Mutating a nanobody against acyl carrier protein

The nanobody in this study covered a mostly helical face of acyl carrier protein from Pseudomonadota, where exposed hydrophobic side chains lay beside glutamates and aspartates. All structures and changes in binding described here came from computer prediction, not from measurement.

Target sequence: MSTLQTIQRMIGEQFELKLEDLVPDATLESLGLDSLSVIEFMFNIEDEFKIKLSNELLENIKTLQDVVNIIDKQVAEQHGKAE

Starting nanobody sequence: QVQLVESGGGLVQAGGSLRLSCAASGRGFIFPRMGWYRQAPGKQRELVAAITRSGYPRYGDFVKGRFTISRGNAKNTVYLQMNSLSVEDTAVYYCAAKALSPDISIGSYGDAKYYWGQGTQVTVSS

Predicted starting complex, target first:
Amino acid sequence: MSTLQTIQRMIGEQFELKLEDLVPDATLESLGLDSLSVIEFMFNIEDEFKIKLSNELLENIKTLQDVVNIIDKQVAEQHGKAE
Amino acid sequence: QVQLVESGGGLVQAGGSLRLSCAASGRGFIFPRMGWYRQAPGKQRELVAAITRSGYPRYGDFVKGRFTISRGNAKNTVYLQMNSLSVEDTAVYYCAAKALSPDISIGSYGDAKYYWGQGTQVTVSS
């Protein structure tokens, strides 16, 4: 599964959202996710992709595509170093 | 500050069941993630199960449907029902939690610390 498809599955399951609403340009705010919900979701992202995320990375996230881009970048950077 | 207290470990025969409990203390703290890790002698600590405050679980691949994590009404207590135990499940099981203060923002993400219990021994005999 692509990173986007994996995130769509995870968000849909965790927050009971419809896949049709989880388009790449949807903002996390428009999906009804508050800060605590986003934090909980990002901890699950760390486990799913085996990466660590920082405050600075998360402060610039607005859309699902932003999440995808950050994950892909961090997987490339962190797995190339640690593994 | 934050303390985690496990209970429920012990000796059990293969094929048997155990239920682990963990209570987190910490006035004013929110626990967006609680769970269980295990460590057998000479091995690295590995995720067994984790659960969000809202109740959505994740499991390590080795669980294969045998364990169920749940979270108590106060959301500061987590349980692990362990069924169909085998010798390979022998390990120290640690309760773990991420804790945040009530002043929550996206910037709080980096301040979340993992807290660990003292561990409870689970021994599965053949």

Residues are numbered sequentially along each chain, not by an antibody scheme. All three binding loops of the nanobody met the target. CDR1 lay over target residues Leu36, Glu40, Phe43 and Asp47, CDR2 spanned a more polar area from Glu13 to Glu48, and CDR3 covered a hydrophobic patch that included Val38, Ile39, Met42 and Leu58. Each mutant was compared with the baseline, meaning the best design so far, which at first was the starting nanobody.

The first mutation, P32K in CDR1, gave a predicted loss of binding. Pro32 had rested against Leu36, Glu40 and Phe43 of the target, and the mutant could not be placed reliably. Although lysine might seem a good partner for Glu40, its long, charged chain was probably a poor substitute for a compact ring that also restrained the loop.

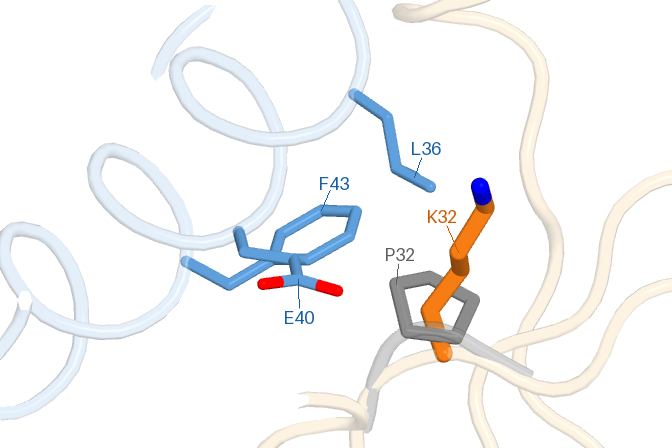
P32K overlaid on the baseline pose near target Leu36, Glu40 and Phe43, with the old side chain gray, the new one orange and target residues blue. Dashes in these pictures mark polar contacts in a single prediction; the text follows the consensus of the predictions, so the two can differ.

Y109D in CDR3 was predicted to be deleterious. Tyr109 had lain among target residues Ile39, Met42, Phe43, Glu46, Leu53 and Leu58, hydrogen bonding to Glu46 and the backbone of Met42. No dependable complex emerged with aspartate, which was probably too short to fill this site and would have brought a negative charge near Glu46.

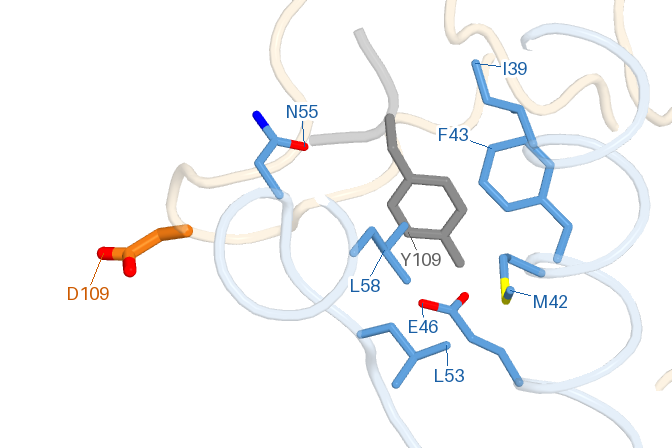
Y109D overlaid on the baseline pose, with target Ile39, Met42, Phe43, Glu46, Leu53, Asn55 and Leu58.

In CDR2, T52E led to a predicted loss. Thr52 had sat against the target's Glu40, so a glutamate here would have put like charges side by side. Repulsion was a plausible cause, although the mutant's position on the target was too uncertain to confirm it.

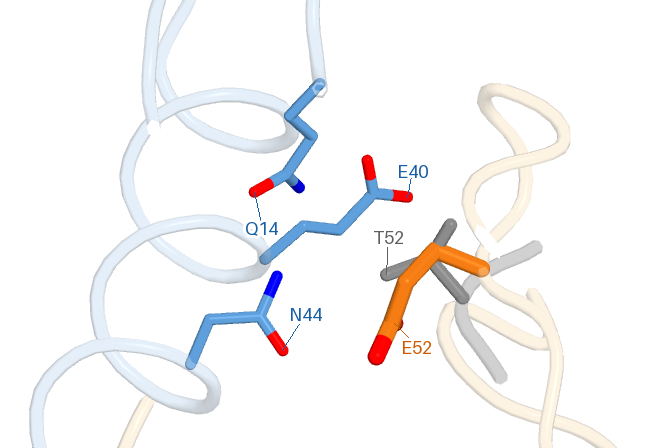
T52E beside target Gln14, Glu40 and Asn44.

Y109Q was predicted to be deleterious. Glutamine is uncharged and can form hydrogen bonds, yet it gave no well-defined complex in place of the tyrosine. Taken with Y109D, this suggested that charge was not the whole problem, and that the hydrophobic site around the target's Met42 and Leu53 favored a large ring.

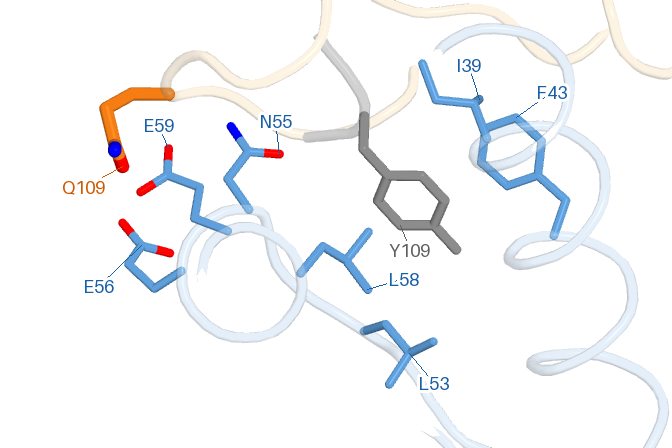
Y109Q overlaid on the baseline pose, among target residues including Ile39, Phe43, Leu53 and Leu58.

The CDR2 mutation Y56N brought a predicted loss. The ring of Tyr56 had leaned on Glu13 and Gln14 of the target. Asparagine is smaller and more polar, but the mutant's binding mode was unresolved, so the loss could not be traced to the missing ring in particular.

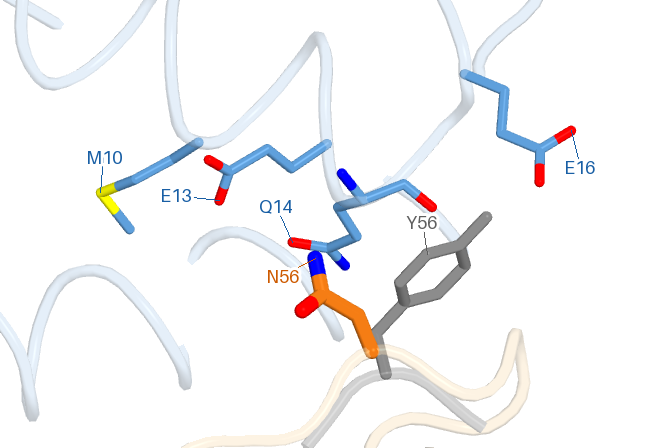
Y56N near target Met10, Glu13, Gln14 and Glu16.

K98Y in CDR3 was predicted to be deleterious. Lys98 had lain against the target's Phe43, and lysine can suit an aromatic neighbor through both its hydrocarbon chain and its positive charge. The mutant had no trustworthy placement, perhaps because a rigid tyrosine ring did not fit where the flexible chain had.

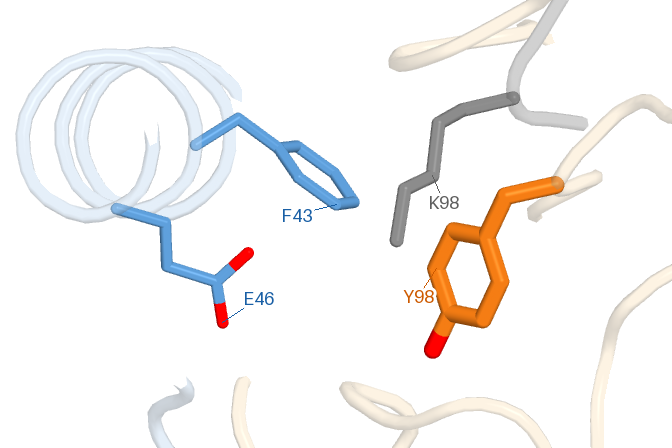
K98Y beside target Phe43 and Glu46.

Y56G was predicted to be neutral, and the baseline was retained. Contact with the target's Glu13 and Gln14 disappeared, Gly56 only grazed target Asn44, and nanobody Arg53 lost its contact with target Leu36. The ring at position 56 therefore appeared dispensable, and its removal alone could not explain the result for asparagine.

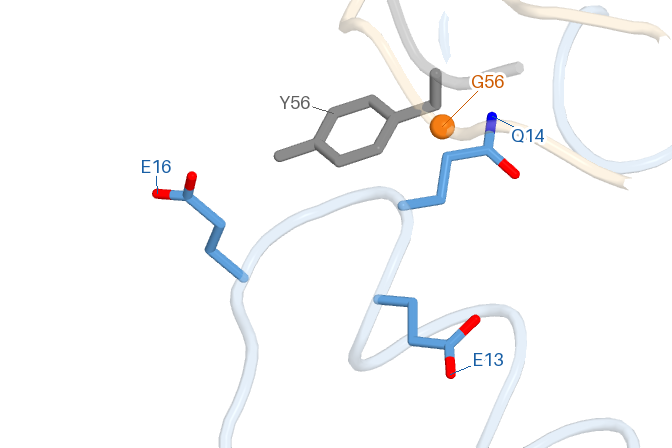
Y56G near target Glu13, Gln14 and Glu16.

A predicted loss followed R33P in CDR1. Arg33 had contacted the target's Phe43 and formed a salt bridge with its Asp47, whereas the mutant could not be positioned with confidence. Proline has neither the reach nor the charge for that role, and it may also have distorted the loop next to nanobody Pro32.

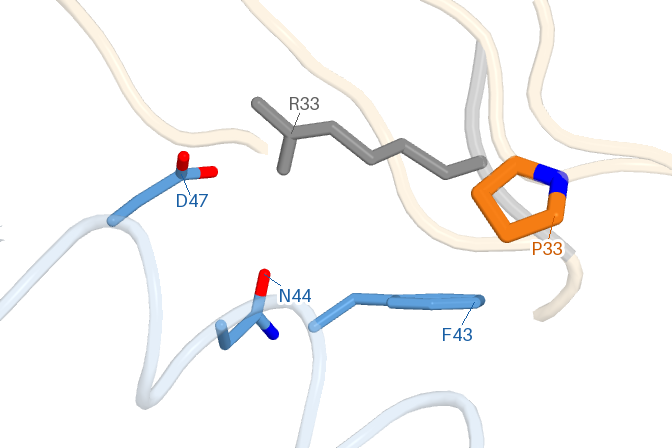
R33P overlaid on the baseline pose, with target Phe43, Asn44 and Asp47.

R53I in CDR2 produced a predicted gain and was carried into the baseline. Arg53 had touched the target's Leu36 and formed a salt bridge with Glu40. Ile53 kept the Leu36 contact and hydrogen bonded to Glu40 through its backbone, while elsewhere nanobody Tyr109 ceased to pack against target Glu46. A branched hydrophobic side chain probably suited the leucine better, and the salt bridge appeared expendable even on this acidic target.

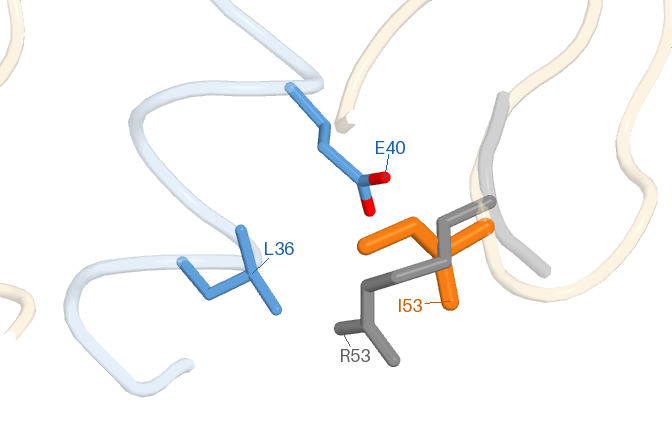
R53I beside target Leu36 and Glu40.

The combination of I53Y, L100I and A112L was predicted to be deleterious and was not kept. Tyr53 preserved the backbone hydrogen bond to target Glu40 but lost contact with Leu36. Ile100 only brushed target Ile39, on which Leu100 had rested, and Leu112 met target Phe43 as Ala112 had. Nanobody Pro32 also lost its contact with Glu40. Looser packing may have been responsible, but no single mutation could be blamed.

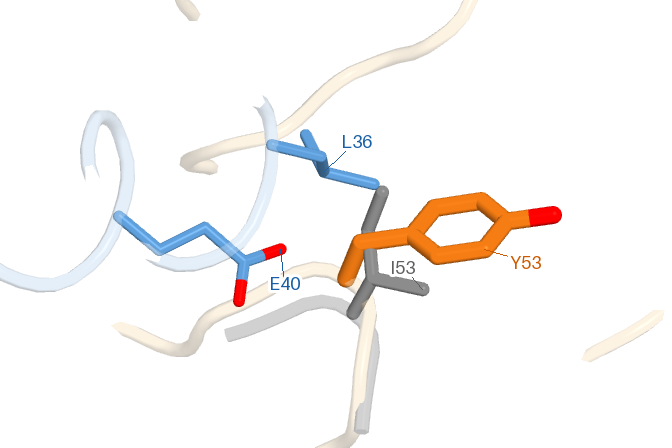
I53Y beside target Leu36 and Glu40.

Together, Y56H, I104M and I106L caused a large predicted loss. In the baseline, Tyr56 lay on target Glu13 and Gln14 and hydrogen bonded to the former, Ile104 covered target Ser35 and Leu36, and Ile106 met target Val38 and Leu58. The mutant yielded no reliable complex. Both CDR3 mutations kept hydrophobic character but removed a branch next to the backbone, so shape may have mattered, although their effects could not be separated from that of the histidine.

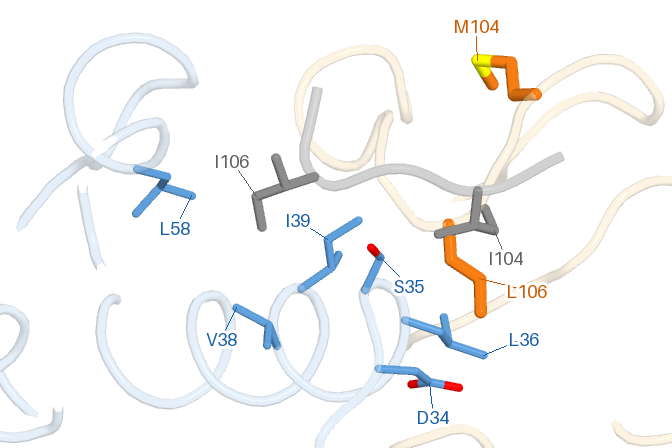
I106L and I104M overlaid on the baseline pose, with target Asp34, Ser35, Leu36, Val38, Ile39 and Leu58.

S105T in CDR3 was predicted to be neutral, leaving the R53I mutant as the baseline. Serine and threonine alike made only glancing contact with the target's Ser35 and Ile39, so the added methyl group apparently had little to act on.

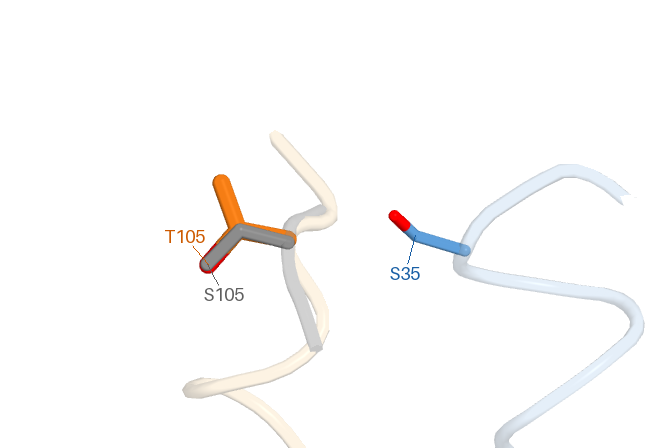
S105T near target Ser35.

The mutant carrying Y56F, R58Y and I104V showed a predicted gain, and all three mutations joined R53I in the baseline. Phe56 stayed on target Glu13 and Gln14 without the hydrogen bond to Glu13. Tyr58 lay along target Asn44, Asp47 and Glu48 as the arginine had, exchanging the salt bridge to Glu48 for a hydrogen bond. Val104, branched next to the backbone like isoleucine, still covered target Ser35 and Leu36. Smaller or less flexible side chains may have covered the same surface more economically, but the contribution of each remained unknown.

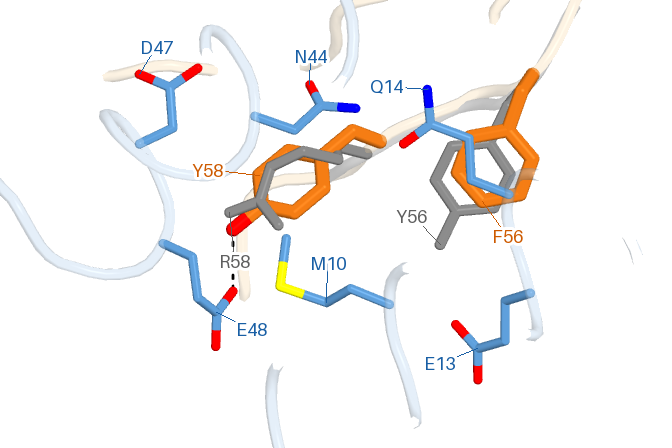
R58Y and Y56F with target Met10, Glu13, Gln14, Asn44, Asp47 and Glu48.

A112V in CDR3 was predicted to be strongly deleterious. Both alanine and valine touched the target's Phe43, so the contacts did not explain the result. Space may have been tight there, which would also fit the earlier loss in the mutant containing A112L.

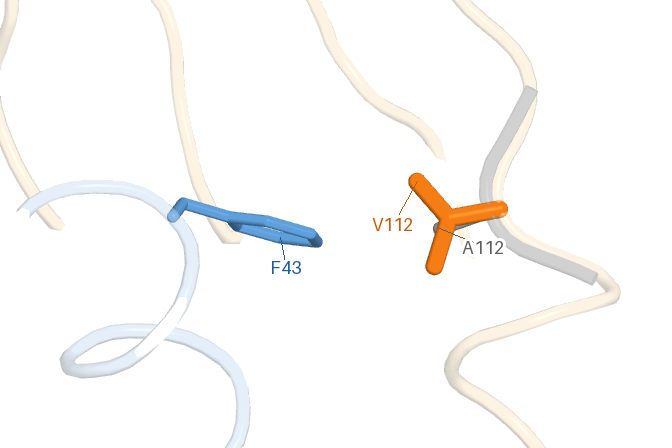
A112V beside target Phe43.

With D103G, also in CDR3, came a large predicted loss. Asp103 had made no lasting contact with the target, yet the mutant had no well-defined binding position. The effect was presumably indirect, since glycine could have loosened the loop that presented nanobody Val104, Ile106 and Tyr109.

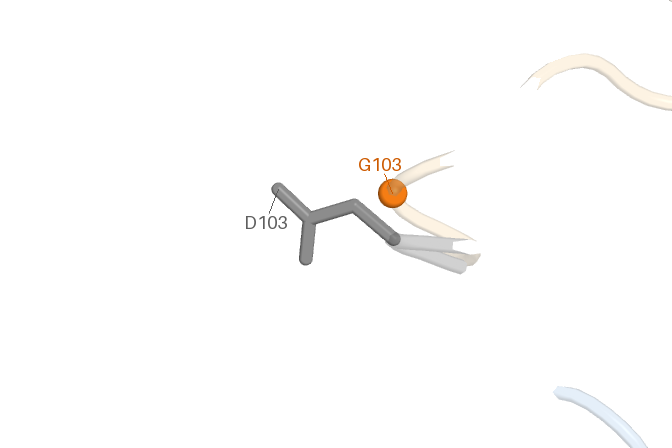
D103G, with no target residue close enough to be drawn.

F31Y in CDR1 was predicted to be beneficial and entered the baseline. Neither ring made persistent contact with the target, so the interface offered no direct explanation. The added hydroxyl may have helped to settle the loop bearing nanobody Ile30, Pro32 and Arg33.

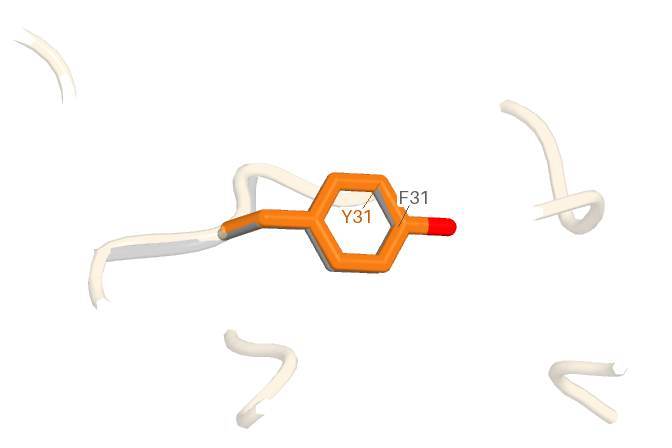
F31Y, with no target residue near enough to appear.

The best design overall thus carried F31Y, R53I, Y56F, R58Y and I104V. It showed a large predicted gain over the starting nanobody, and its interface was modelled with moderate confidence.

Final nanobody sequence: QVQLVESGGGLVQAGGSLRLSCAASGRGFIYPRMGWYRQAPGKQRELVAAITISGFPYYGDFVKGRFTISRGNAKNTVYLQMNSLSVEDTAVYYCAAKALSPDVSIGSYGDAKYYWGQGTQVTVSS

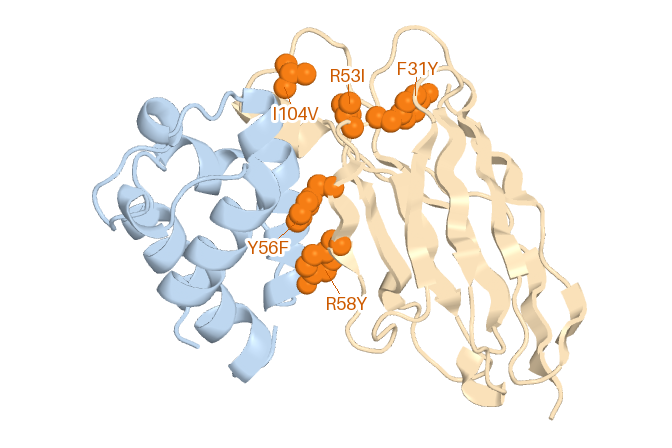
The final complex, with the target pale blue, the nanobody pale orange and the side chains that differ from the start as orange spheres.

The predictions favored a binder that covered the target's hydrophobic patch with closely fitting side chains. Nanobody Tyr109 was central, with its ring among target Ile39, Met42, Phe43, Leu53 and Leu58 and hydrogen bonds to Glu46 and the Met42 backbone. Around target Phe43, the preferred nanobody residues were a compact Pro32, a flexible Lys98, a small Ala112, and Arg33, which also paired with target Asp47. Branched aliphatic side chains at nanobody positions 53 and 104 suited target Leu36, with Ile106 over target Val38 and Leu58. On the polar flank, the best design placed nanobody Phe56 and Tyr58, although a ring at 56 was not essential. Away from direct contact, the predictions preferred tyrosine at nanobody position 31 and aspartate at 103.

The nanobody changes they disfavored were smaller polar or acidic residues at 109, glutamate at 52 opposite the target's Glu40, added bulk at 98 or 112, lysine at 32, proline at 33, asparagine at 56 and glycine at 103. Nor did every acidic residue on the target call for a positive partner. The best design kept the salt bridge from Arg33 but met the target's Glu40 and Glu48 with uncharged residues that combined packing with hydrogen bonds.